The starting design is an 82-residue minibinder that lays two helices against a largely helical target, an HTH-type transcriptional regulator from the Terrabacteria group.

Target: MNEKVLHMTAEQHAFVEDMGQLMTGWGIARNTGRIWGYLLLHQRPANLDEIAGELEIAKSGVSVATRQLVQLGLARGIGERGSRRLLYEALSDLEGIFAARNAGLMALLQTLRQGAEAAAAGVGKERLSAMATMVQEFVDMVPTLLRQLREMRDTPDRKKA

Starting design: MSEEEEAKKAVRLARLLIEIAFLLWKITELMKEIAEEEEDDDDDDDDDDEESDESYEKRVELIKNLAKLLKAMKKYIKEAKQ

Structure prediction before any mutation:
Amino acid sequence: MNEKVLHMTAEQHAFVEDMGQLMTGWGIARNTGRIWGYLLLHQRPANLDEIAGELEIAKSGVSVATRQLVQLGLARGIGERGSRRLLYEALSDLEGIFAARNAGLMALLQTLRQGAEAAAAGVGKERLSAMATMVQEFVDMVPTLLRQLREMRDTPDRKKA
Amino acid sequence: MSEEEEAKKAVRLARLLIEIAFLLWKITELMKEIAEEEEDDDDDDDDDDEESDESYEKRVELIKNLAKLLKAMKKYIKEAKQ
Repeated sequence: MNEKVLHMTAEQHAFVEDMGQLMTGWGIARNTGRIWGYLLLHQRPANLDEIAGELEIAKSGVSVATRQLVQLGLARGIGERGSRRLLYEALSDLEGIFAARNAGLMALLQTLRQGAEAAAAGVGKERLSAMATMVQEFVDMVPTLLRQLREMRDTPDRKKA
Repeated sequence: MSEEEEAKKAVRLARLLIEIAFLLWKITELMKEIAEEEEDDDDDDDDDDEESDESYEKRVELIKNLAKLLKAMKKYIKEAKQ
């Protein structure tokens, strides 16, 4: 009876809980954020019973939360063949979410570089330069992670021919 | 062995990416609000500054979210290199 609870790793549980907490900062219920985090990690669409079991949320609470995710445009319901039950999956991946913020990230980087160039020699200039270097290093690393996450979602049966 | 470690690392990095994306959104909102307030501020001859509490609070919030953003980016870089 605990096999679905034991399915997620400790890091995956932490991610789900962090998503729950993060979403409350935007006025979204904690369990709604936890479910979205679960769906982002899940390699296939999930039904309400599976979500309820994995996250230890009452099925009625899962139903409310998944409806909220659909209304927010973060998940969608998919019909199951021969069934009236719905499967749920995240509507957009992290690549799309992060791409929408990339212009702001590049603007931050440019602002830090311009500030560092304008600053008088000293601790302030060094601090601004170090921040710009760190932001650039982050920007350079993101595409690799996004490809890795996409591969994790797209290869549930990679070992089958 | 390295497959399990790679998956755990990818999950931790994904969490940091999401946090960074939402922090960028929040910072952008705060910057816009502050810029709109500064367009109206050209009278500065008095020492009463009760409206400075709202302006001060927004700038403090911006700095706090920027610090969180940079901390999350630093953590991302550190974890990605391991």

The binder's first helix runs along target Phe15, Trp36, Arg101 and Leu145, while its second covers the stretch around target Met134, Phe138 and Met141. The contact is mostly hydrophobic, with salt bridges to target Asp18 and Glu137. All structures and binding outcomes here are computed by a model rather than measured. The starting design is the first running best.

Problem: Binder Phe22, in the first helix, packs against target Trp26 and Trp36. What does F22A do?

Solution: The modelled interface deteriorates, and the variant has no reliable placement. Alanine is probably too small to replace the ring's contact with the tryptophans.

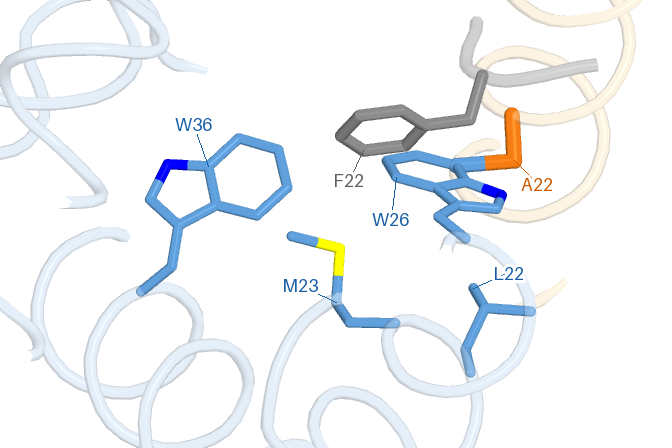
F22A near target Trp26 and Trp36, with the old side chain gray, the new one orange and target residues blue. Only one of the repeated predictions is pictured each time, with dashes for its possible hydrogen bonds; some don't hold up in repeat predictions, and the text doesn't count them.

Problem: In the second helix, binder Ile77 rests on target Met134, Glu137, Phe138 and Met141. How does I77K fare?

Solution: It is less likely to bind, by the model, which cannot place it confidently. Despite the nearby glutamate, this mostly nonpolar site seems to prefer compact, branched isoleucine to a long, charged chain.

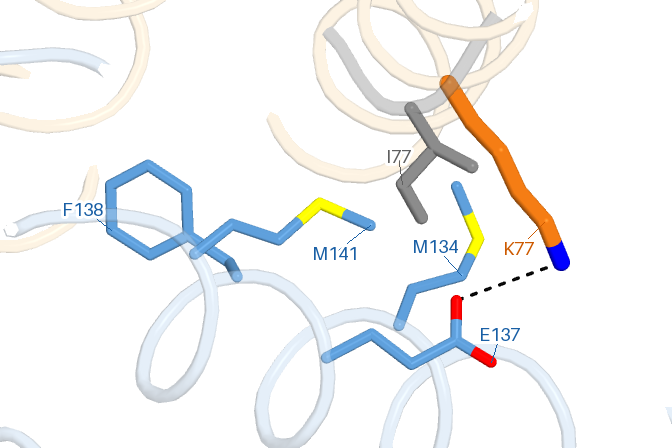
I77K beside target Met134, Glu137, Phe138 and Met141.

Problem: Binder Leu13 touches target Leu145, and binder Arg15 lies on target Phe15 and forms a salt bridge with Asp18. What follows from L13R+R15D?

Solution: The modelled interface deteriorates, leaving the pose uncertain. One mutation puts charge against a leucine and the other sets acid beside acid, so either could be responsible.

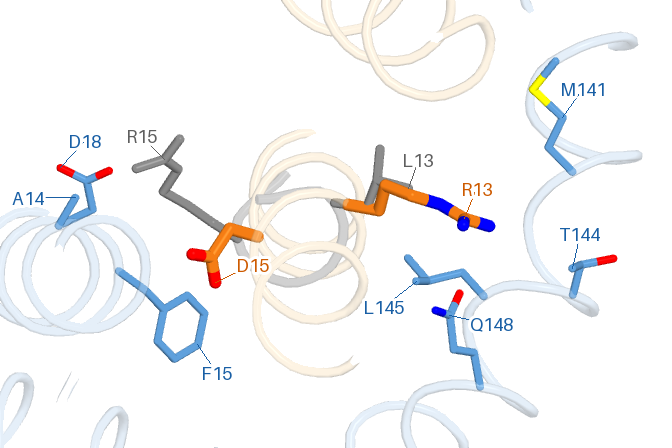
L13R+R15D laid onto the earlier pose, near target Phe15, Asp18 and Leu145.

Problem: F22Y+L24G changes the binder's ring against target Trp26 and Trp36, and its leucine against target Arg101 and Leu105. What is the result?

Solution: Binding becomes less likely, by the model, and no dependable pose emerges. Glycine removes packing and tends to loosen helices, but the tyrosine's hydroxyl may also matter.

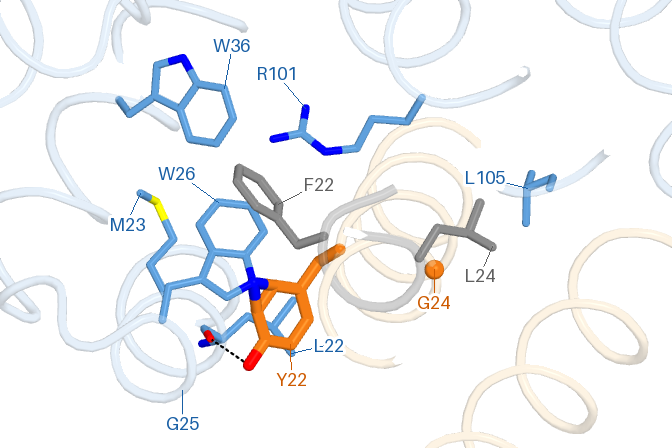
F22Y+L24G near target Trp26, Trp36, Arg101 and Leu105.

Problem: Binder Ile18 nestles among target Phe15, Met19 and Leu94. What happens with I18W?

Solution: The modelled interface deteriorates, with no clear docking position. Tryptophan is also hydrophobic, but its broad rings may not fit a space that suits isoleucine.

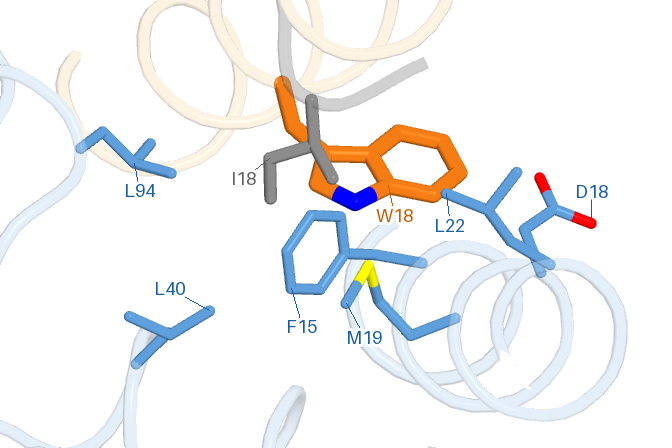
I18W laid onto the earlier pose, among target Phe15, Met19 and Leu94.

Problem: I18Q+K81Q alters that same isoleucine and binder Lys81, which pairs with target Glu137 and leans on Met141. How does it compare?

Solution: This variant is less likely to bind, by the model, and its position is unresolved. A polar amide in a greasy pocket and the loss of a charge pair are both plausible causes.

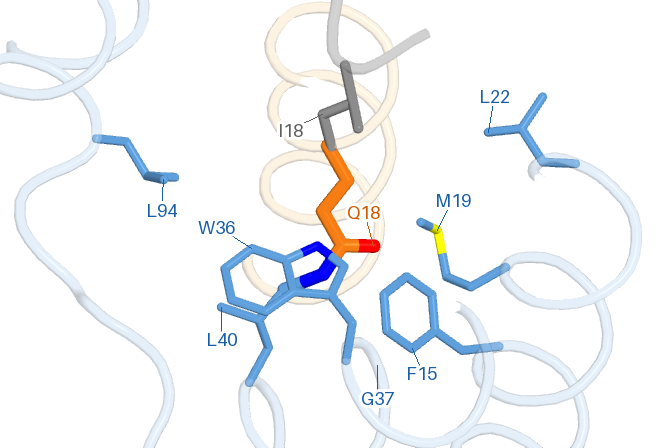
I18Q near target Phe15, Met19 and Leu94.

Problem: Binder Arg15 meets target Phe15 and Asp18, while binder Met73 meets target Val135 and Phe138. What does R15H+M73V do?

Solution: The modelled interface deteriorates and lacks a trustworthy pose. Both replacements are shorter and may fall short of their partners, though their effects cannot be separated.

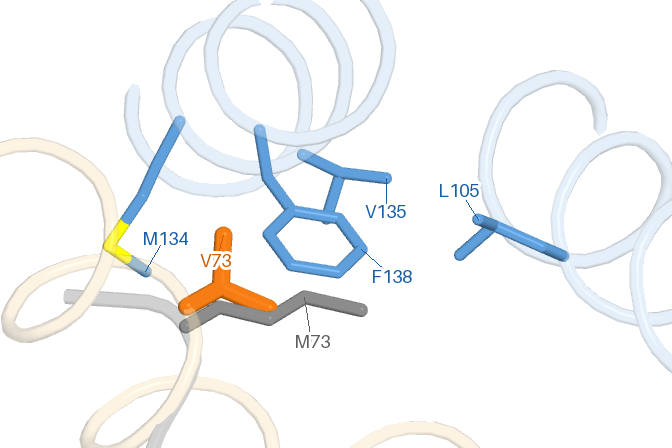
M73V laid onto the earlier pose, near target Val135 and Phe138.

Problem: Binder Glu6 only grazes target Gln148. How does E6L+R15Y fare, which also replaces the arginine paired with target Asp18?

Solution: By the model, it is less likely to bind, and no firm placement is found. Arg15 had more contact to lose, making it the likelier cause, but this pair cannot establish that.

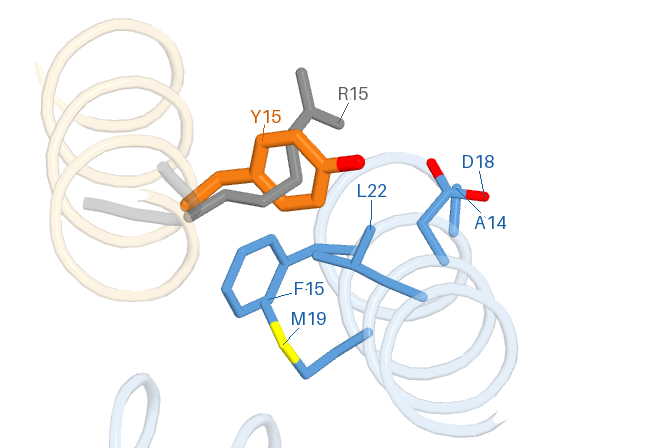
R15Y near target Phe15, Asp18 and Leu22.

Problem: R15Y+I77W puts aromatic rings at the binder positions facing target Phe15 and Asp18, and target Met134, Glu137, Phe138 and Met141. What comes of it?

Solution: The modelled interface deteriorates, and the pose is again doubtful. Tyrosine gives up the positive charge and tryptophan may crowd its site; neither is tested alone here.

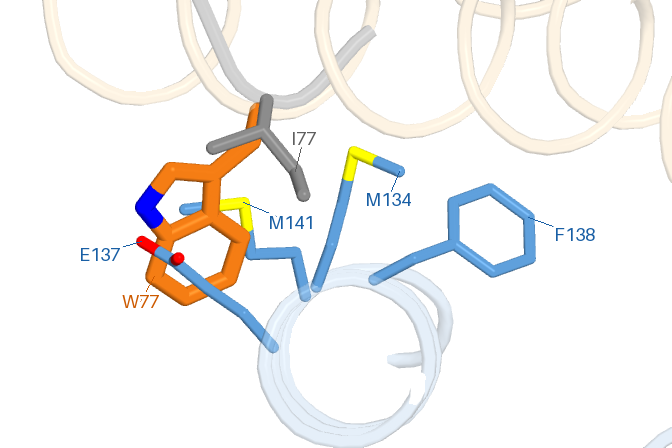
I77W laid onto the earlier pose, beside target Met134, Glu137, Phe138 and Met141.

Problem: Binder Trp25, in the first helix, lies against target Arg101. What does W25E do?

Solution: The modelled interface improves, and this variant becomes the running best. Glu25 forms a salt bridge with Arg101, suggesting that an opposite charge suits this arginine better than an aromatic face does.

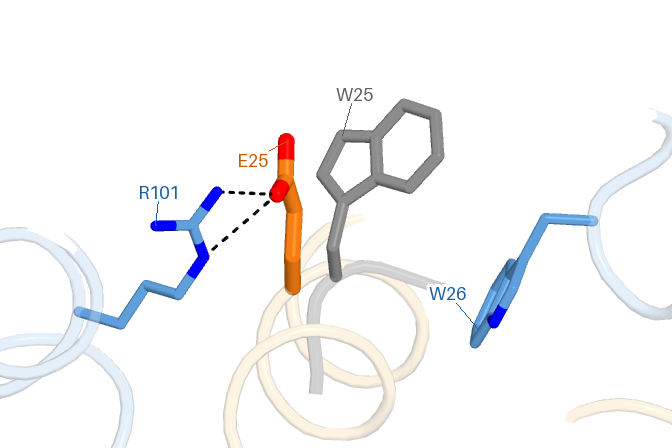
W25E near target Trp26 and Arg101.

Problem: With W25E carried forward, what is the effect of K71E, at a second-helix position with no lasting target contact?

Solution: The modelled interface is essentially unchanged, and the running best stays. Glu71 makes no lasting contact either, which probably explains why reversing the charge matters so little.

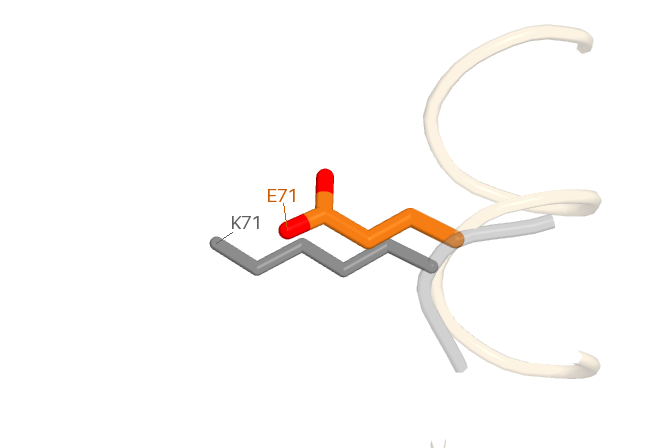
K71E, with no target residue close enough to be drawn.

Problem: Binder Arg15 still contacts target Phe15 and Asp18. How does R15Y alone compare with the running best?

Solution: It is far less likely to bind, by the model, and cannot be reliably positioned. This isolates position 15, where a long, flexible, positive side chain seems better suited than a rigid, neutral ring.

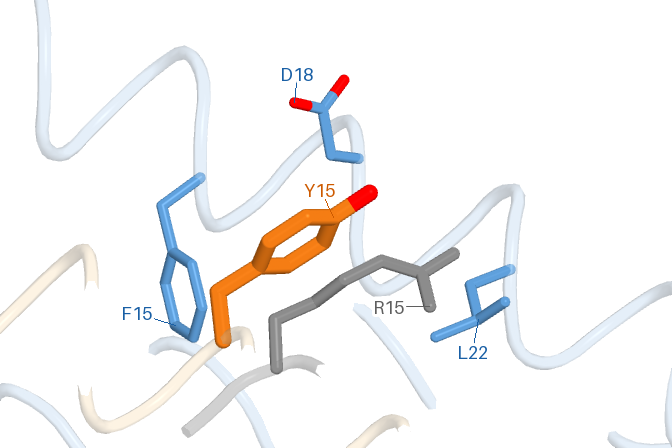
R15Y beside target Phe15, Asp18 and Leu22.

Problem: I77M keeps a hydrophobic binder residue against target Met134, Glu137, Phe138 and Met141. What happens?

Solution: The modelled interface deteriorates sharply, with no convincing pose. Taken with the lysine variant, this suggests the site needs isoleucine's branched shape as well as its nonpolar character.

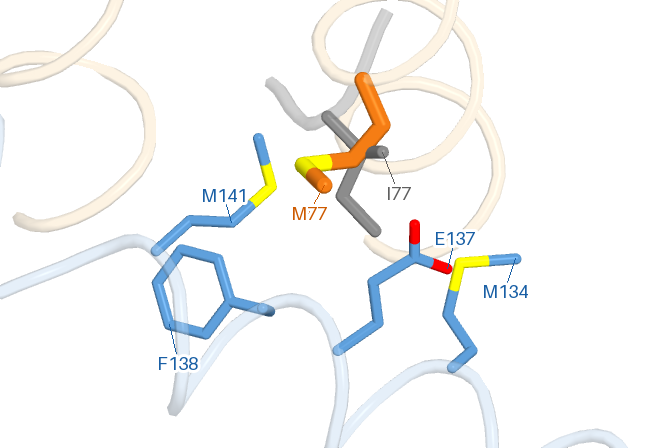
I77M laid onto the earlier pose, beside target Met134, Glu137, Phe138 and Met141.

Problem: In the running best, binder Ala7 brushes target Met152, and binder Ala14 lightly touches target Phe15, Leu94, Leu145 and Leu149. What does A7W+A14Y do?

Solution: The variant is less likely to bind, by the model. Trp7 reaches target Gln12 and Leu41, and Tyr14 packs against target Leu40, Leu94 and Leu149. Binder Leu17 also gains target Leu94 and Leu146, and binder Ile20 gains target Phe98. These added contacts do not explain the decline.

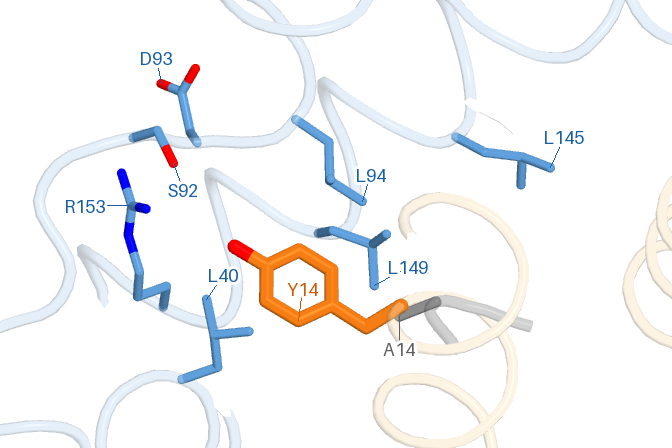
A14Y among target Leu40, Leu94 and Leu149.

Problem: Binder Leu17 sits among target Phe98, Phe138, Val142 and Leu145. How does L17Y fare?

Solution: The modelled interface deteriorates. Tyr17 keeps those partners and adds target Leu94, so lost contact is not the cause. Its bulk or polar hydroxyl may be unwelcome in this hydrophobic pocket.

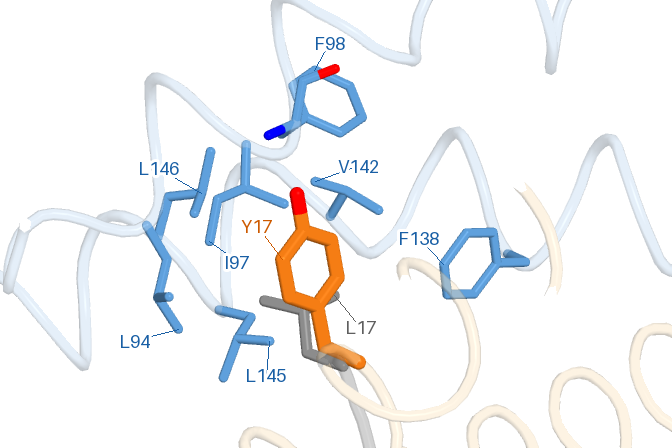
L17Y among target Leu94, Phe98, Phe138, Val142 and Leu145.

Problem: Binder Val11 touches target Glu11 and Phe15, and binder Ile20 touches target Phe138. What does V11L+I20V do?

Solution: The modelled interface improves greatly, making this the running best. Leu11 packs against target Glu11 and Gln12, and Val20 keeps Phe138. Binder Leu17 gains target Leu94, while binder Arg15 loses its salt bridge to target Asp18, so that bridge is apparently dispensable here. The helix may seat better, but neither mutation can be credited alone.

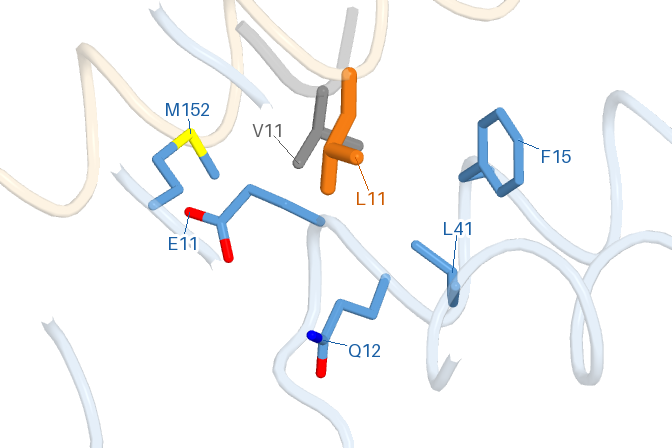
V11L near target Glu11, Gln12 and Phe15.

The best design overall carries V11L+I20V+W25E. It has a confidently predicted interface and is far more likely to bind than the start, by the model.

Final design: MSEEEEAKKALRLARLLIEVAFLLEKITELMKEIAEEEEDDDDDDDDDDEESDESYEKRVELIKNLAKLLKAMKKYIKEAKQ

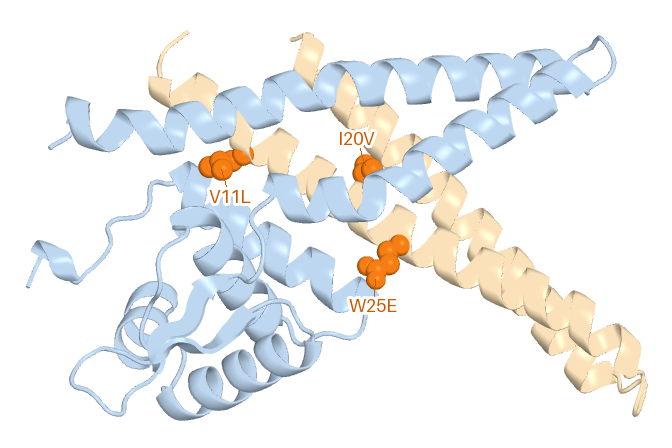
The final complex, with the target pale blue, the binder pale orange and side chains that differ from the start as orange spheres.

For this target, the predictions favor closely fitted hydrophobic side chains with a few well-placed charges. On the binder's first helix, they favor leucine at 17 for the pocket around target Phe98 and Phe138, isoleucine at 18 against target Phe15 and Met19, and phenylalanine at 22 against the target's tryptophans. Position 25 does better with glutamate facing target Arg101, and position 15 with arginine, even though its salt bridge does not persist. Leu11 and Val20 are favored as a pair.

On the second helix, the predictions favor isoleucine at 77, where even methionine is a poor substitute. Binder Met73 and Lys81, like Leu13 and Leu24 on the first helix, also contribute contacts, but were changed only alongside other mutations.

The predictions weigh against larger aromatic rings at 17 or 18, or at 7 and 14 together, and against shrinking 22 to alanine or putting a charge at 77. Added contact does not by itself make a better modelled interface.